# Fitting a minibinder to a helical face of an AcrR family regulator

The site on this bacterial DNA-binding transcriptional regulator of the AcrR family posed a mixed chemical problem. Its helical surface offered valine, alanine and glycine among acidic and basic side chains, so a partner had to cover nonpolar atoms while accommodating charges that are costly to remove from water.

Target sequence: MARRISERADLLPVLGEIFRDYGFEAASLSVIGERTGLGKGSLYHFFPGGKEEMAKAVLDEIGSWFENEVFRPLREDGDAAAAIEAMLVAVDGYFRSGRRICLVGALALADSRERFAAQIAGYFAAWQDALAGALARSGQADPDGLAEEILALIQGGLVLARARDEAVIFTRLLARLRLRLQPAG

Starting minibinder, 89 residues: GEVSLEHIARLLKLILENAEDGETEFQMFKGVLEFLQEKNGNSEDPVIQEVIGKMEEFVEKAKEDPNISVEELIAVIKELIAILEEALA

The two are predicted to dock like this:
């Protein structure tokens, strides 16, 4: 079925998958054109700054989604335990139970890191801060340390799931996180 | 405490956002059920009892029938959301 592309926002999901599949550097305009069905003229119409602008726009979309679906509820929900569970559910869905990599995490480790440094750092900082706040309100000890550990485990779980071609590693980690977050008594 | 009806509905709606990937949706469904069993397993609210019971029933059915479709999962999730929203109205 042919895709209908009428706004630059329509391109962001497919651009995200292209960058996840190829990495920023290897995702040439030819690859992007083939995958989007658009010629170079149309791509530059939507993104005059080229591939770098495309990646920044994808990162903006990712940041907005996590802000709305994860970070804001973590900061604002009066039931912090429910907000943390909603985070785990959202993360499980967003990363397709371990079958989808974290583009932000991948860019943090790539040659292109400096191009997107503020967006990458801001994304992880916002997540850590929101989660630490919810953990504190839910009565968890060492909420700052635990938030950092949880983020590291999510990222590491995605890395291991990809590296070993075993998505279940990720869902087992999420199950273990649920157990760790139950009241200690 | 127990998780509110509103929060339960929100968790179930998150699952629907991935309707086209049945393996992911089923894992999310099981995760939500485990969470609700922990938080609401002793609830006296008949709506919560019905929601958890229907979720448990579906998971048991899926163990016995490897051909359960994503459409059946979506239908159950939509039914559970409708039950919750009617109770919240």
């Amino acid at each position: 079925m042919a895709r209908r592309i009428s706004e630059r926002a329509d391109l962001l999901p497919v651009l995200g998958e292209i960058f996840r599949d190829y990495g920023f550097e290897a995702a040439s305009l030819s690859v992007i054109g083939e995958r989007t069905g658009l010629g170079k003229g149309s791509l530059y119409h939507f993104f005059p700054g080229g591939k770098e602008e495309m990646a920044k726009a994808v990162l903006d979309e990712i940041g907005s989604w996590f802000e709305n679906e994860v970070f804001r509820p973590l900061r604002e929900d009066g039931d912090a335990a429910a907000a943390i569970e909603a985070m785990l559910v959202a993360v499980d869905g967003y990363f397709r139970s371990g079958r989808r990599i974290c583009l932000v995490g991948a860019l943090a480790l790539a040659d292109s890191r400096e191009r997107f440094a503020a967006q990458i750092a801001g994304y992880f900082a916002a997540w850590q801060d929101a989660l630490a706040g919810a953990l504190a309100r839910s009565g968890q000890a060492d909420p700052d340390g635990l938030a950092e550990e949880i983020l590291a485990l999510i990222q590491g779980g995605l890395v291991l799931a990809r590296a070993r071609d075993e998505a279940v590693i990720f869902t087992r980690l999420l199950a273990r996180l649920r157990l760790r977050l139950q009241p200690a008594g | 405490g127990e998780v509110s009806l509103e929060h339960i509905a929100r968790l179930l709606k998150l699952i629907l956002e991935n309707a086209e990937d049945g393996e992911t949706e089923f894992q999310m469904f099981k995760g939500v059920l485990e969470f609700l069993q922990e938080k609401n397993g002793n609830s006296e609210d008949p709506v919560i009892q019905e929601v958890i019971g229907k979720m448990e029933e579906f998971v048991e059915k899926a163990k016995e029938d490897p051909n359960i479709s994503v459409e059946e999962l979506i239908a159950v999730i939509k039914e559970l959301i409708a039950i919750l929203e009617e109770a919240l109205a």

All structures and effects on binding were computed by a prediction model, so they are plausible estimates rather than measurements.

In the starting model, binder helix 1 ran past target Asp77, Ala86 and Val89, while helix 2 lay along target Glu85, Val89 and Gly93 and reached Arg99. Each mutant was compared with the reference, meaning the best design up to that point.

## 1. T24W

T24W, in helix 2, was predicted to be damaging and was dropped. Binder Thr24 had rested against target Gly93, Arg96 and Ser97 and hydrogen-bonded to Arg99. The mutant could not be placed reliably on the target, but a bulky indole probably fitted poorly where a small, hydroxyl-bearing side chain had approached so closely.

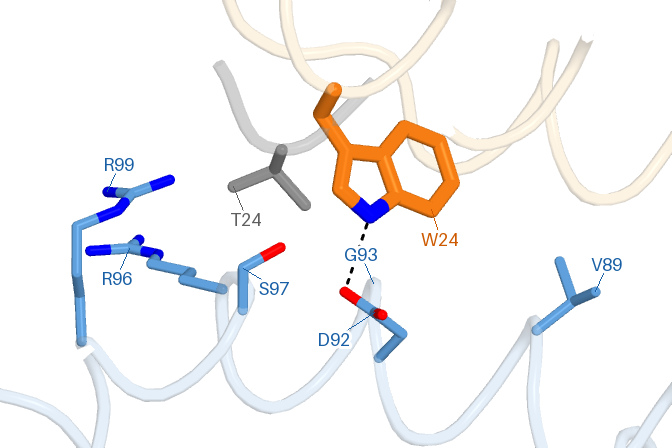
T24W beside target Gly93, Arg96, Ser97 and Arg99, with the old side chain gray, the new one orange and target residues blue. Only one of the repeated predictions is pictured each time, with dashes for its possible hydrogen bonds; the discussion ignores those that don't recur across predictions.

## 2. E23Q

E23Q was predicted to be tolerated, with essentially no change, and the reference stayed. Near the start of helix 2, binder Glu23 had formed a salt bridge with target Arg99, which the neutral glutamine only grazed. That ion pair apparently contributed little net stabilization, as is common where water competes for both partners.

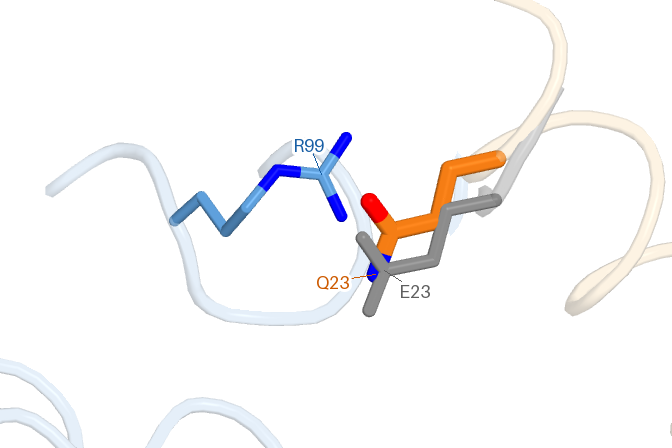
E23Q shown with target Arg99.

## 3. R10H+M28A

Predicted affinity was far lower for R10H+M28A, and neither mutation was kept. Binder Arg10 in helix 1 had paired with target Asp77, and binder Met28 in helix 2 had covered target Val89, Asp92 and Gly93. No dependable arrangement emerged for the mutant. A shorter, mostly neutral histidine could have broken the salt bridge, and alanine could have left a cavity, but their effects could not be separated.

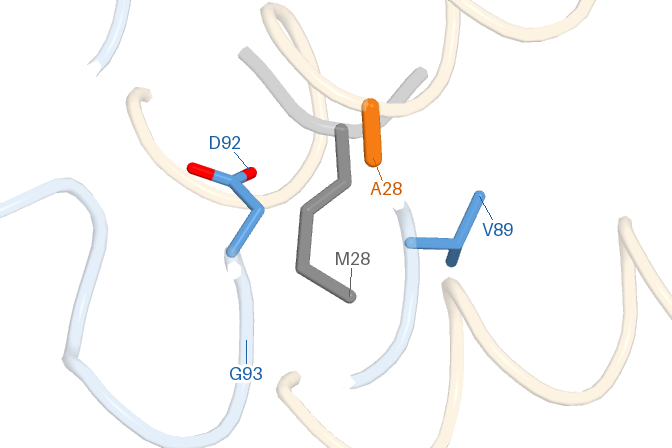
M28A with target Val89, Asp92 and Gly93.

## 4. L11Y

With L11Y the modelled interface improved greatly, and this mutant became the reference. Binder Leu11, in helix 1, had lain against target Glu85 and Ala86. Tyrosine preserved those contacts, extended to target Val89 and hydrogen-bonded to the backbone of Ala82. The small target residues here probably left room for a flat ring and gave its hydroxyl access to the main chain. Elsewhere, binder Val3 settled against target Ala82, and binder Arg10 gained a hydrogen bond to the backbone of target Glu69.

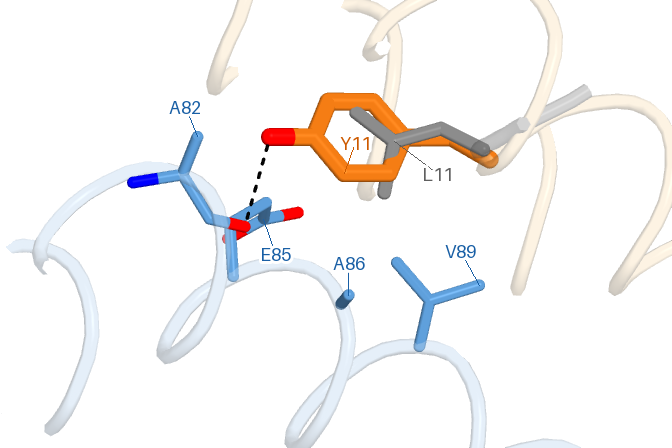
L11Y among target Ala82, Glu85, Ala86 and Val89.

## 5. E17K+K39R

E17K+K39R was computed to be favorable, and both mutations were carried forward. In helix 1, binder Glu17 had sat near the like charge of target Glu69; lysine removed that opposition without forming a stable contact. In helix 2, binder Lys39 had merely brushed target Ala81 and Pro183, whereas arginine made a salt bridge with Asp79. Either electrostatic change could have been responsible.

Binder Gly31 also gained a backbone hydrogen bond to target Arg178, while the contacts of binder Val3, Tyr11 and Glu20 with target Ala82, Val89 and Arg96, respectively, lapsed.

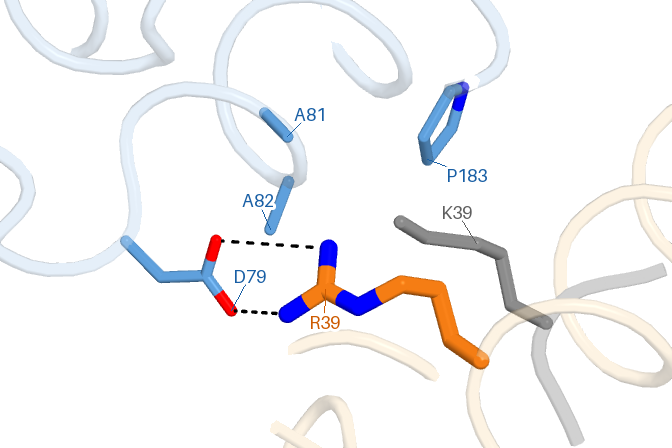
K39R with target Asp79, Ala81, Ala82 and Pro183.

## 6. V3H+M28N

The modelled interface deteriorated sharply with V3H+M28N, and the pair was discarded. Binder position 3, in the N-terminal loop, made only glancing contact as either valine or histidine. Binder Asn28 still met target Val89 and Asp92, as methionine had, and added a hydrogen bond to the Val89 backbone, but binder Gly31 lost its bond to target Arg178. Burying a polar amide in place of methionine may have cost more than the new bond returned, although a contribution from His3 could not be excluded.

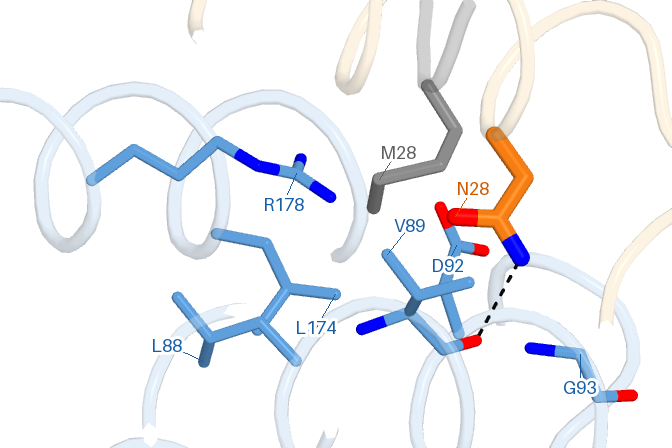
M28N with target Leu88, Val89, Asp92, Gly93, Leu174 and Arg178.

## 7. R10K

R10K was expected to hurt, so arginine stayed. In the reference, binder Arg10 held target Glu69 through both a salt bridge and a hydrogen bond to its backbone. Lysine only skirted target Pro73, Asp77 and Ala86. The binder shifted, pairing its Lys17 with target Glu69 but separating its Arg39 from target Asp79. Positive charge alone seemed insufficient; the reach and hydrogen-bonding geometry of the guanidinium group probably mattered.

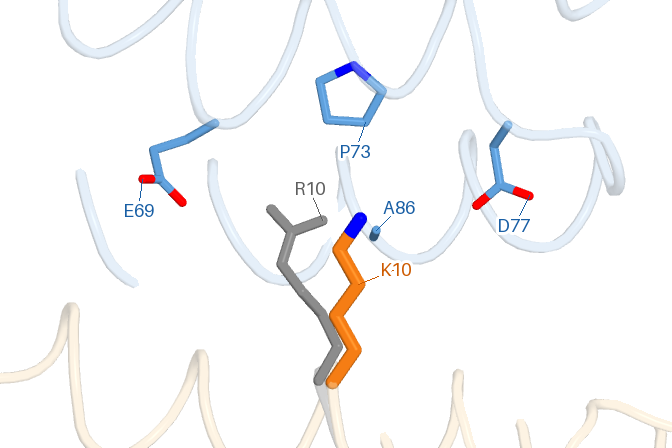
R10K with target Glu69, Pro73, Asp77 and Ala86.

## 8. L14F+R39I

For L14F+R39I, predicted affinity was lower, leaving the reference unchanged. Binder Leu14, in helix 1, had contacted target Val89 and Ala90, and phenylalanine additionally reached Trp65 and Glu69. At binder position 39, isoleucine traded the salt bridge to target Asp79 for nonpolar contact with Pro183. The binder moved, its Arg10 switching from target Glu69 to Asp77 and its Asn18 leaving target Gly93. Either displacement by the ring or the lost charge might have outweighed the added contacts.

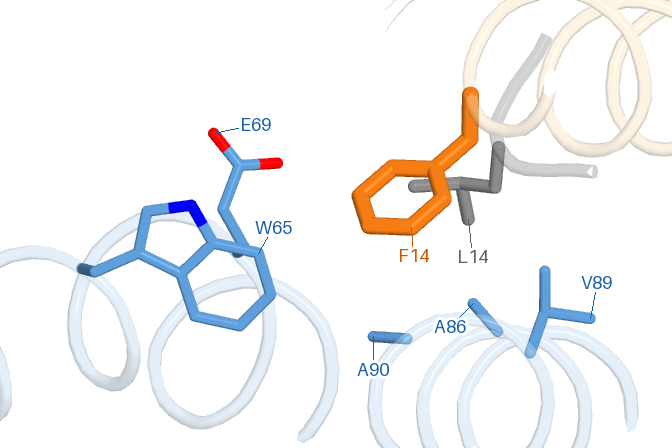
L14F with target Trp65, Glu69, Ala86, Val89 and Ala90.

## 9. E38G

E38G, in helix 2, was predicted to be advantageous and joined the reference. Binder Glu38 had been in marginal contact with target Pro183, and glycine made no persistent contact. The contacts did not explain this result, particularly as glycine usually destabilizes a helix.

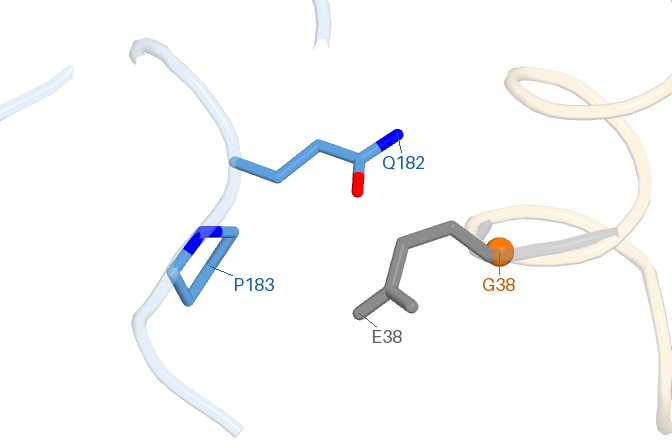
E38G near target Gln182 and Pro183.

## 10. N18L

N18L, in helix 1, was computed to be strongly unfavorable and was not retained. Both side chains lay against target Gly93, so the contacts offered no clear cause. Perhaps the flat, polar amide suited this close approach to the target backbone better than a bulkier hydrocarbon.

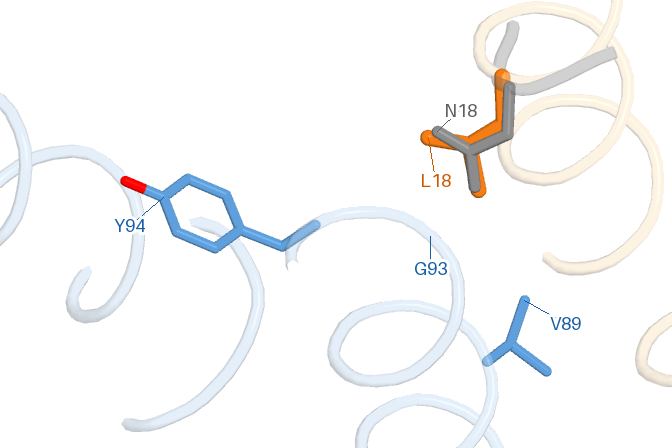
N18L with target Val89, Gly93 and Tyr94.

## 11. V32L

V32L was expected to hurt severely, and valine remained. Binder Val32, in helix 2, had lightly touched target Glu85, Val89 and Arg178, while leucine found no lasting partner. The binder repositioned and gained salt bridges elsewhere, but its Gly31 lost the bond to target Arg178 and its Glu23 lost contact with target Arg96. The larger side chain may have disturbed how helix 2 was seated.

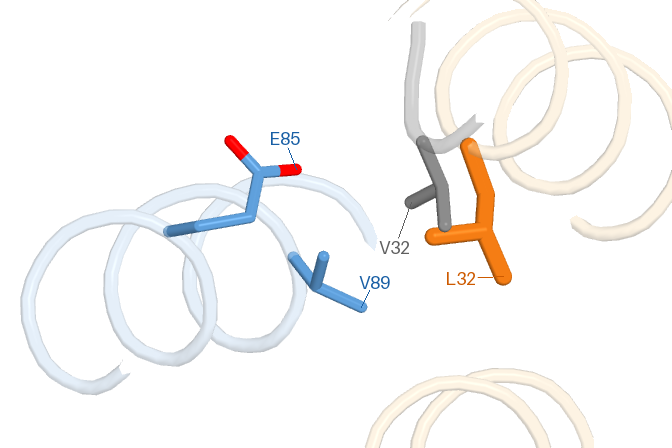
V32L alongside target Glu85 and Val89.

## 12. V3M+E25M

Predicted affinity was higher with V3M+E25M, which became the reference. Binder Met3 rested on target Ala82, which valine had scarcely reached. In helix 2, binder Glu25 had grazed target Ser97, and methionine there had no consistent contact.

The binder also shifted, bringing its His7 against target Asp79 and its Leu14 against target Ala86. Binder Arg10 moved from target Glu69 to Asp77, and binder Asn18 left target Gly93. The longer nonpolar reach of Met3 offered a plausible explanation, but neither mutation was tested alone.

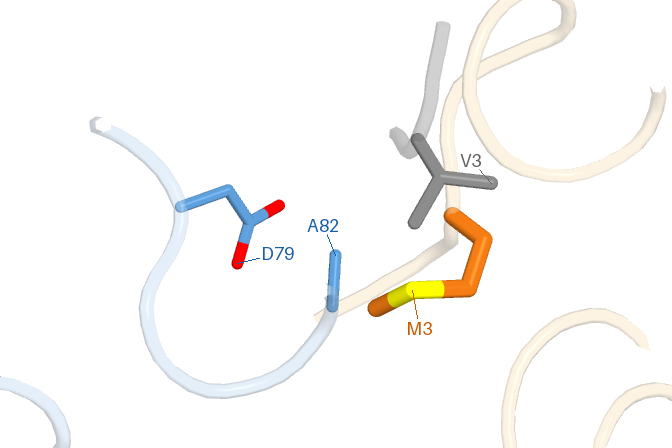
V3M with target Asp79 and Ala82.

## 13. V32I

V32I was predicted to be highly damaging and was set aside. In this reference binder Val32 sat against target Val89, and with isoleucine the model gave no trustworthy placement. Isoleucine retains valine's beta branching but, like leucine, adds a carbon, so the two substitutions together suggested a tight limit on volume.

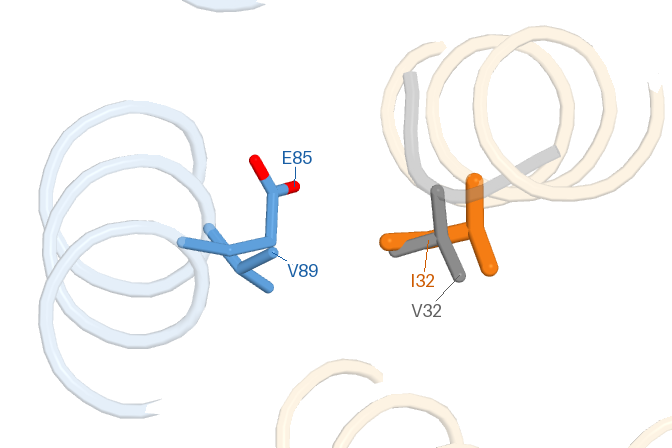
V32I with target Glu85 and Val89.

## 14. M3K

M3K was computed to be unfavorable, so methionine was kept. Lysine gave up the contact with target Ala82 and formed no stable replacement, despite the acidic residues in this region. Binder His7 also transferred its hydrogen bond from target Asp77 to Asp79. This single mutation supported the inference that nonpolar contact from Met3 was useful.

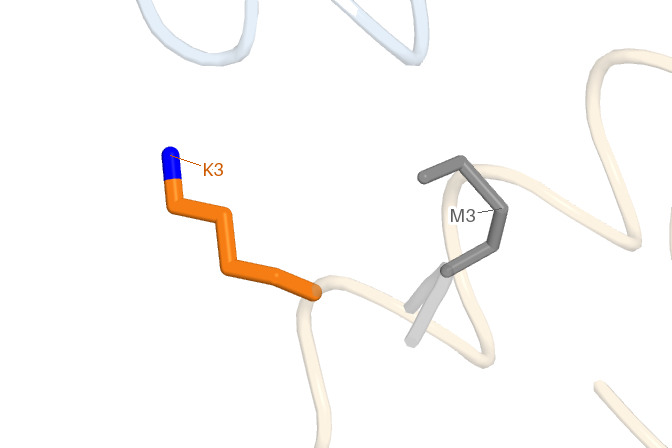
M3K with the old binder laid onto the new pose and no target residue close enough to be drawn.

## 15. L14W

With L14W, predicted affinity was much lower, and the reference stood. Binder Leu14 had fitted against target Ala86 and Val89, whereas the mutant could not be positioned with confidence. Tryptophan was probably too large, a reading consistent with the earlier double mutant containing phenylalanine here.

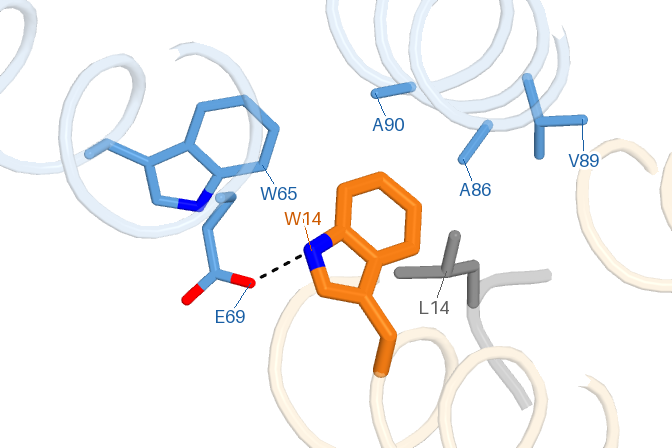
L14W with target Trp65, Glu69, Ala86, Val89 and Ala90.

## The best design and what the target wants

The best design was mutant 12, carrying V3M+L11Y+E17K+E25M+E38G+K39R relative to the start. Its predicted affinity was far higher than that of the starting design, and its interface was modelled with confidence.

Final sequence: GEMSLEHIARYLKLILKNAEDGETMFQMFKGVLEFLQGRNGNSEDPVIQEVIGKMEEFVEKAKEDPNISVEELIAVIKELIAILEEALA

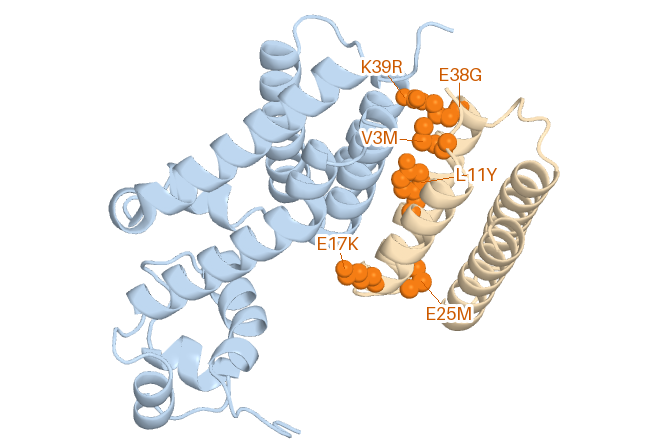
The whole final complex, with the target pale blue, the binder pale orange and side chains that differ from the start as orange spheres.

The predictions favor a closely fitted, largely nonpolar surface over target Ala82, Ala86, Val89 and Gly93. On the binder, the clearest preference is for tyrosine at position 11, combining ring contact with a hydrogen bond to the target backbone. Methionine at 3, leucine at 14, asparagine at 18, threonine at 24 and valine at 32 are also preferred. Methionine at 28 appears important, although it was changed only in double mutants.

Around that surface, the predictions favor basic binder residues facing target Glu69 and Asp77. In the final model binder Lys17 paired with the former and Arg10 with the latter, and position 10 prefers arginine to lysine. Binder Arg39, introduced together with Lys17, ended up against target Pro183 and hydrogen-bonded to the Leu181 backbone. Acidic binder residues faced target Arg99 and Arg100, though the charge on binder Glu23 seems dispensable.

The predictions argue against extra bulk at binder positions 14, 24 and 32, leucine at 18, lysine at 3, and probably a small or polar residue at 28.